Student: The binder covers a stretch of helices and loops on flavodoxin from Enterobacter agglomerans. What is that surface like?

The target sequence is: MATIGIFFGSDTGQTRKVAKLIHQKLDGIADAPLDVRRATREQFLSYPVLLLGTPTLGDGELPGVEAGSQYDSWQEFTNTLSEADLTGKTVALFGLGDQLNYSKNFVSAMRILYDLVIARGACVVGNWPREGYKFSFSAALLENNEFVGLPLDQENQYDLTEERIDSWLEKLKPAVL

The starting binder is: DEMIDWLENRLARLQRYLRRLQAILAAGGDPKVYSEAEARQKIAAVERRIRRLERRLREERAAARRRRQ

Computed backbone of the complex, before any changes:
């Protein structure tokens, strides 16, 4: 079992695609990405390092039946986690959004995961600067103007995705390797 | 305040979902959706999330008032 687990929630398939790219770039240090629809609590908790990915639905929510999705996803999976479950774990977040067409909720679902994993004892790493994005609001921005994780925009900035992932993974190396 | 708006919208969605779950429970379950036991478990989880959001809203509203003073 590898040191890094990659878990994602899906909406349109773009989060799965990005998760697969991240796995390729980690070249054997991570297990294959797992959709939280199919993941167990035991699989999730088996890794010391977690990379967690999510899209943001148009109303700013995590995917899941509670939020109108066809299938269980992050909303339902996170109900299986208890208060201390993530103690001692390192978590890094990536989020997919459309900064132009959903500008009022750009990657805001990342903040829901951030708050959730912090509340369960995790250490979150991999904050990302605000620069390079144009949006009106994101709940994922902290007071220091950094996102809680890596924002990716496959609709408007597809050409930047790979270099952003490369830079983000380089930044993570001290905390995850 | 955009953060307050985002939190209020999330709270409203959870409250609507809670009402749907409570209706399922009152009917004794719904075999196409949730059993009675499943509905009870989900209600408890949603109620905890609502309480956390209500606390977060109070904190954000207090912070917004301080910024205006």
């Amino acid at each position: 079992m590898a040191t890094i687990g990659i878990f994602f929630g899906s909406d349109t398939g773009q989060t799965r695609k990005v998760a697969k790219l991240i796995h390729q770039k980690l070249d054997g240090i991570a297990d294959a990405p797992l959709d939280v629809r199919r993941a167990t609590r035991e699989q999730f908790l088996s890794y010391p390092v977690l990379l967690l990915g999510t899209p943001t639905l148009g109303d700013g929510e995590l995917p899941g039946v509670e939020a109108g999705s066809q299938y269980d996803s992050w909303q339902e999976f996170t109900n299986t986690l208890s208060e201390a479950d993530l103690t001692g774990k390192t978590v890094a977040l990536f989020g997919l959004g459309d900064q132009l067409n959903y500008s009022k909720n750009f990657v805001s679902a990342m903040r829901i995961l951030y708050d959730l994993v912090i509340a369960r004892g995790a250490c979150v790493v991999g904050n990302w600067p605000r620069e390079g994005y144009k949006f009106s609001f994101s709940a994922a921005l902290l007071e220091n103007n950094e996102f809680v994780g890596l924002p990716l925009d496959q609709e408007n900035q597809y050409d930047l995705t790979e270099e952003r992932i490369d830079s983000w993974l380089e930044k993570l190396k001290p905390a995850v390797l | 305040d955009e953060m307050i708006d985002w939190l209020e919208n999330r709270l409203a969605r959870l409250q609507r979902y809670l009402r749907r779950l409570q209706a399922i429970l009152a009917a004794g379950g719904d075999p196409k959706v949730y059993s009675e036991a499943e509905a009870r478990q989900k209600i408890a989880a949603v109620e905890r999330r609502i309480r956390r959001l209500e606390r977060r809203l109070r904190e954000e509203r207090a912070a917004a008032r301080r910024r205006r003073q």

Tutor: It is largely acidic, with target residues D59, E61, E66 and D115 alongside basic R111 and hydrophobic I112, F137 and A139. Two binder helices lie across it. All structures and binding outcomes here are predictions, with no measurements behind them.

Student: Trial 1 makes the binder edits M3Y and K42R. M3 rests on target F137 and A139, while K42 grazes target E76. What happens?

Tutor: Predicted binding is essentially unchanged, so the start stays. Y3 adds a hydrogen bond to target R111 and R42 a salt bridge to target D72, without evident net benefit.

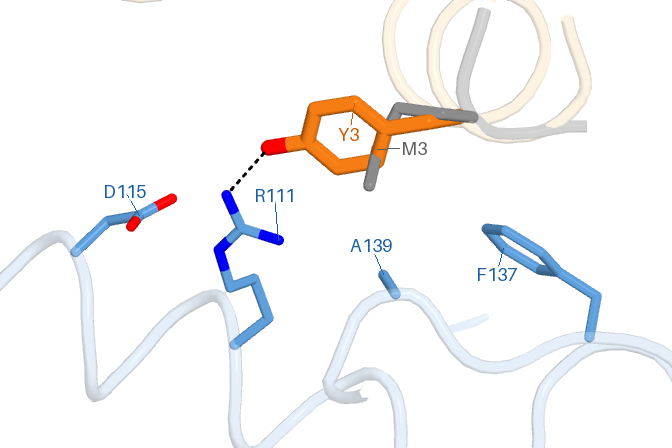
M3Y near target R111, D115, F137 and A139, with the old side chain gray, the new one orange and target residues blue. The close-ups each come from a single predicted structure, whose polar contacts are dashed; the text goes by what most predictions agree on, which may be fewer bonds.

Student: Trial 2 pairs R13Y with K42N. Binder R13 forms salt bridges with target D59 and E61; K42 only brushes target E76.

Tutor: The predicted effect is strongly negative. The binder cannot be placed reliably, so new contacts are unknown and neither edit can be singled out.

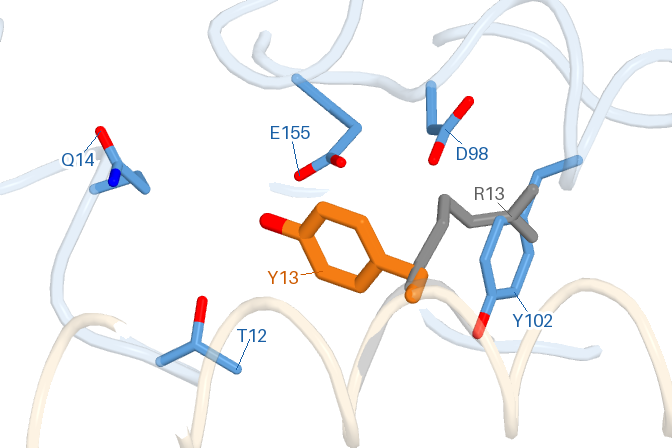
R13Y, with the old binder laid onto the new pose, near target T12, Q14, D98, Y102 and E155.

Student: Trial 3 combines E2P, W6F, R10Q and R56L. On the target, E2 touches F137, W6 covers the patch around I112, R10 pairs with E61, and R56 pairs with D115.

Tutor: By the model, binding is about as likely as before. P2 and F6 keep hydrophobic contacts, but Q10 and L56 give up their salt bridges. New contacts elsewhere may compensate.

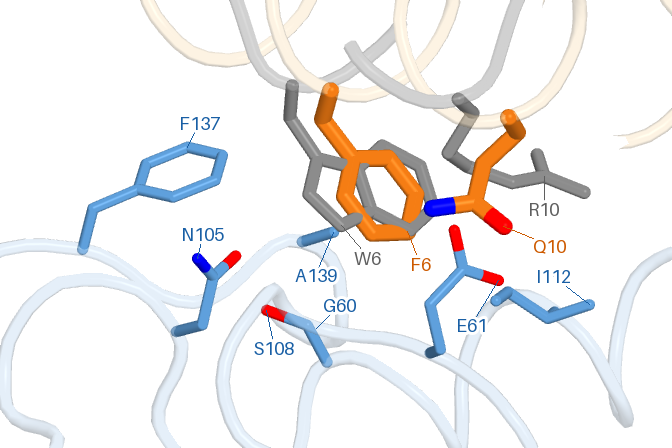
W6F and R10Q beside target E61, S108, I112 and A139.

Student: Trial 4 repeats W6F and R10Q, adding M3Y at the contact with target F137 and A139, and R56F at the bridge to target D115.

Tutor: This design is less likely to bind, by the model. No dependable pose emerges to explain why.

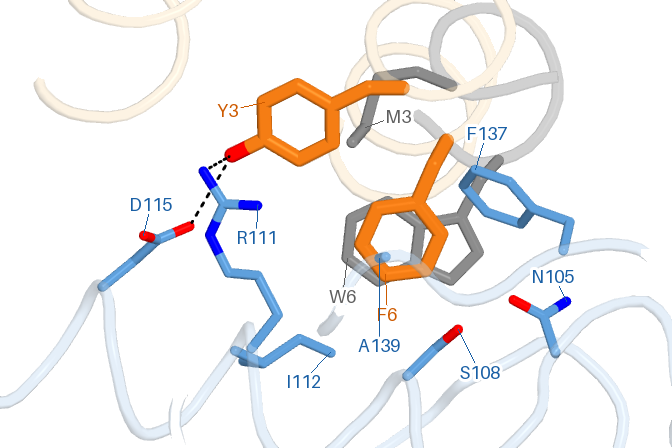
W6F and M3Y near target R111, I112, F137 and A139.

Student: Trial 5 tries E2P, M3L, L14K and R56L. E2 and M3 meet target F137, L14 skims target E66, and R56 pairs with target D115.

Tutor: The predicted effect is neutral. K14 bridges to target E61 and E66, but the bridges to target D59 and D115 disappear, so gains and losses may cancel.

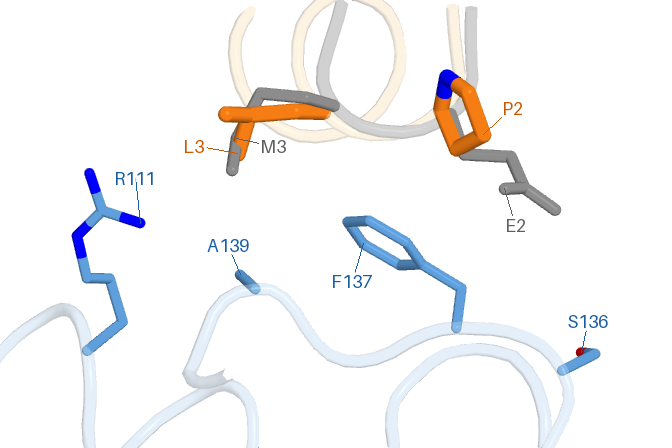
M3L and E2P beside target R111, S136, F137 and A139.

Student: What about trial 6, E2P with R13S? E2 leans on target F137, and R13 pairs with target D59 and E61.

Tutor: The prediction hardly moves, and the start remains the best design so far. P2 keeps its contact, while S13 loses the salt bridges. Their loss alone therefore seems unlikely to explain trial 2.

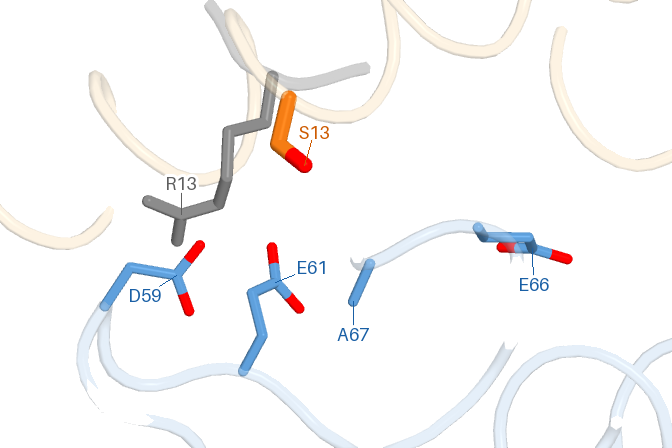
R13S near target D59, E61, E66 and A67.

Student: Trial 7 brings E2R, W6F, Y17W and R52M. E2 and W6 share target F137, Y17 lies against target E66, and R52 has no lasting contact.

Tutor: The predicted effect is positive, and all four edits carry forward. R2 hydrogen-bonds to the backbone of target S136, F6 reaches target G60, W17 adds target V65, and M52 grazes target A119. Better hydrophobic fit may contribute, but no edit is isolated.

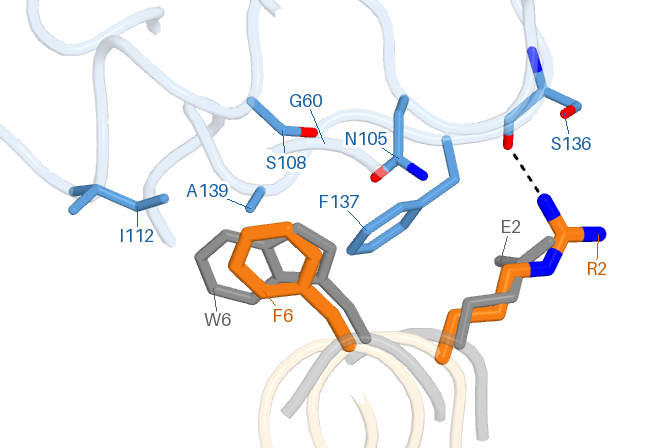
W6F and E2R near target G60, I112, S136 and F137.

Student: Trial 8 is L7Y alone. Binder L7 makes no consistent contact with the target.

Tutor: Binding becomes far more likely, by the model, and Y7 is kept. It hydrogen-bonds to target R111 and D115. Tyrosine reaches farther than leucine, and its hydroxyl can both accept and donate, which probably suits this oppositely charged pair.

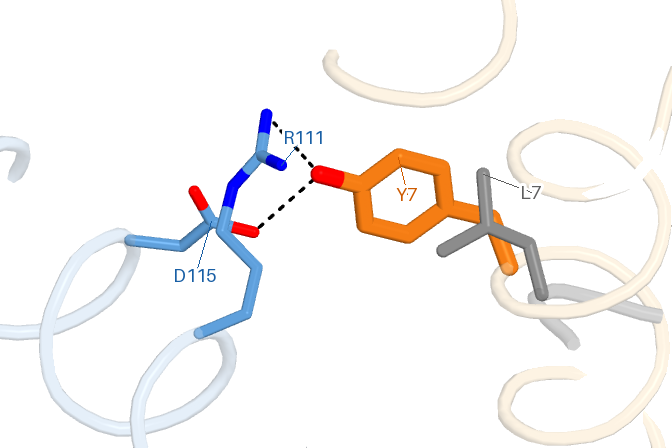
L7Y beside target R111 and D115.

Student: Trial 9 restores two starting residues through R2E and F6W. R2 hydrogen-bonds to target S136, and F6 sits on the patch around target I112.

Tutor: There is no appreciable predicted change, so R2 and F6 stay. E2 loses its hydrogen bonds, while W6 gains one to target N105. This hints that trial 7's gain comes from its other edits, although the background now differs.

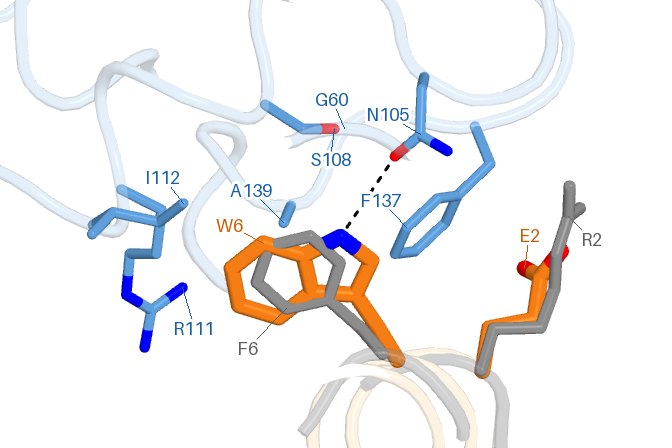
F6W and R2E near target N105, R111, I112 and F137.

Student: Trial 10 makes Y34F in the binder's loop, where Y34 touches target V65 and hydrogen-bonds to target D72.

Tutor: The predicted effect is negative, so Y34 stays. F34 holds no stable contact, suggesting that the hydroxyl helps tether the ring to the target.

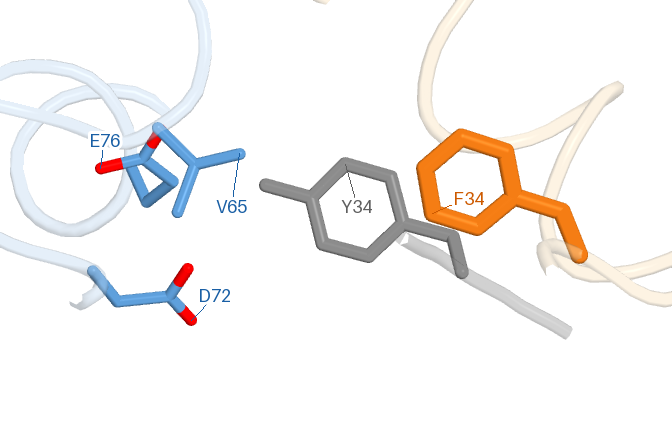
Y34F near target V65, D72 and E76.

Student: And trial 11, W17R? Binder W17 rests against target E66.

Tutor: The model finds binding about equally likely, and W17 remains. R17 forms a salt bridge with target E66, but binder R13 loses its bridge to target D59, perhaps offsetting it.

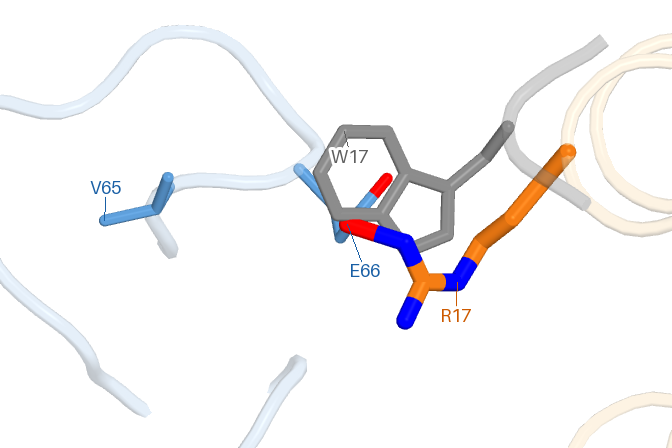
W17R beside target V65 and E66.

Student: Trial 12 joins K42R and R56F. K42 skims target D72 and E76; R56 pairs with target D115 but sits near the positive target R111.

Tutor: This version is more likely to bind, by the model, and becomes the best design so far. R42 bridges to target D72, and F56 lies against target D115. The new bridge or relief of charge repulsion could help, though each edit appears earlier in a combination that brings no gain.

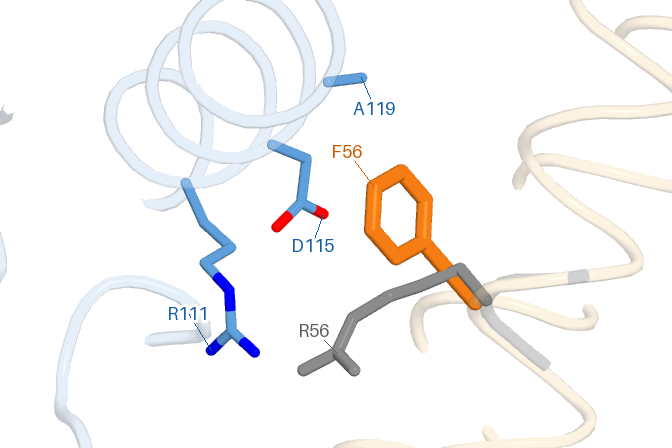
R56F near target R111, D115 and A119.

Student: Trial 13 makes M3Y, W17H, R42K and R49T. On the target, M3 touches F137 and A139, W17 touches E66, R42 pairs with D72, and R49 bonds to E66, Q75 and N79.

Tutor: A large negative effect is predicted, so none is kept. Y3 and H17 gain hydrogen bonds, to target L141's backbone and target E66 respectively, but K42 and T49 scarcely reach the surface. Losing both arginines' polar contacts is a plausible cause.

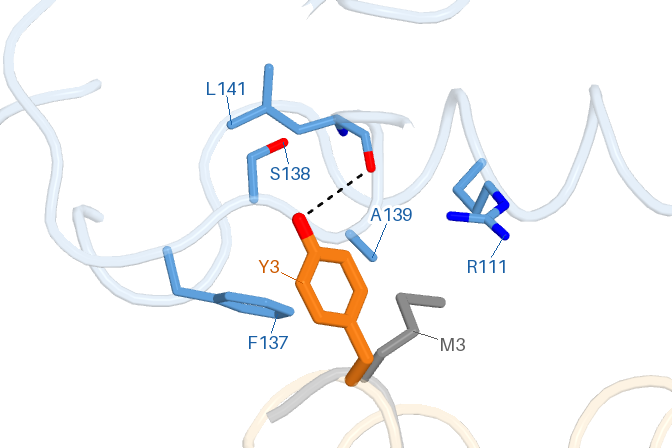
M3Y near target F137, A139 and L141.

Student: Trial 14 tries R2P and W17F, where R2 contacts target F137 and W17 contacts target E66.

Tutor: Predicted binding stays level, leaving the best design so far unchanged. P2 still meets target F137, and F17 covers target V65 and E66, so a smaller ring seems sufficient.

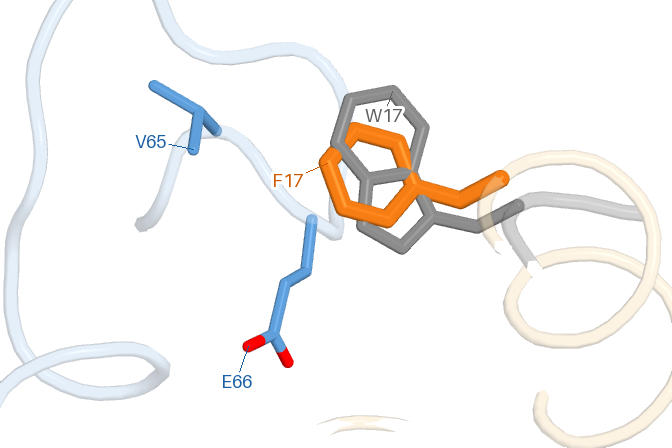
W17F beside target V65 and E66.

Student: Trial 15 combines R10Q and A45G. R10 pairs with target E61 and touches target I112, while A45 sits against target N79.

Tutor: The predicted effect is positive, and both edits are kept. Q10 retains target I112 without the salt bridge, G45 only brushes target N79, and binder R48 hydrogen-bonds to that residue's backbone. Glycine might let the second helix settle differently, but the contacts do not clearly explain the gain.

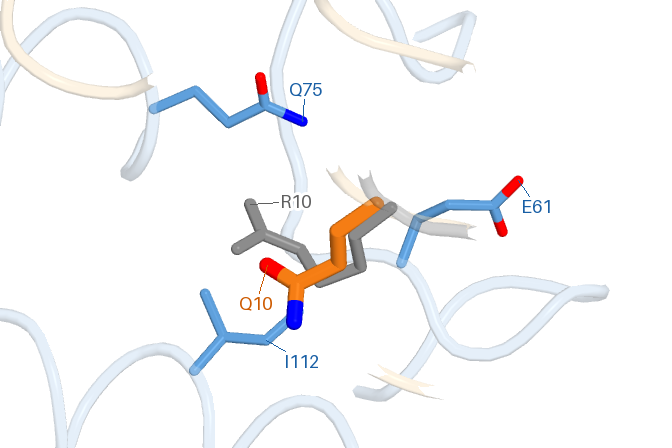
R10Q near target E61, Q75 and I112.

Student: Which design is best overall?

Tutor: The one from trial 15, which is far more likely to bind than the start, by the model. It carries E2R, W6F, L7Y, R10Q, Y17W, K42R, A45G, R52M and R56F.

Its sequence is: DRMIDFYENQLARLQRWLRRLQAILAAGGDPKVYSEAEARQRIAGVERRIRMLERFLREERAAARRRRQ

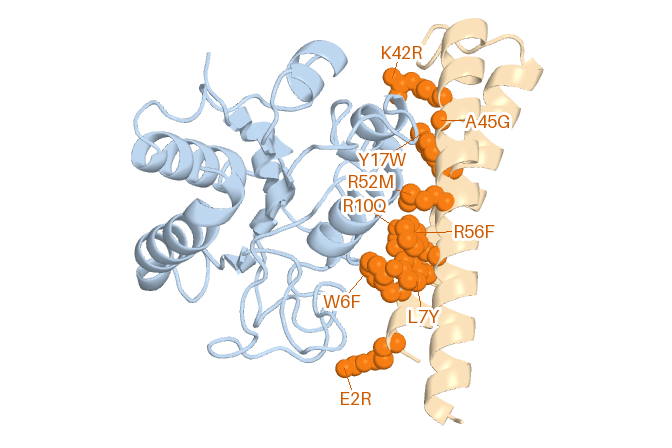
The final complex, with the target pale blue, the binder pale orange and side chains that differ from the start as orange spheres.

Student: What does this target want from a binder?

Tutor: The predictions most clearly favor tyrosine at binder position 7, bonding to target R111 and D115. They also favor tyrosine over phenylalanine at 34, although it is not among the final design's contacts.

Less certainly, since these edits come in groups, they favor an aromatic at binder position 6 over target I112, glutamine at 10 with glycine at 45, hydrophobic residues at 52 and 56 near target A119, and arginines at 42 and 49 facing target D72 and Q75. Binder positions 2 and 17 accept varied side chains.

The predictions argue against combining R13Y with K42N, and probably against replacing R42 and R49 together. Even on this acidic surface, an extra salt bridge does not reliably improve predicted binding.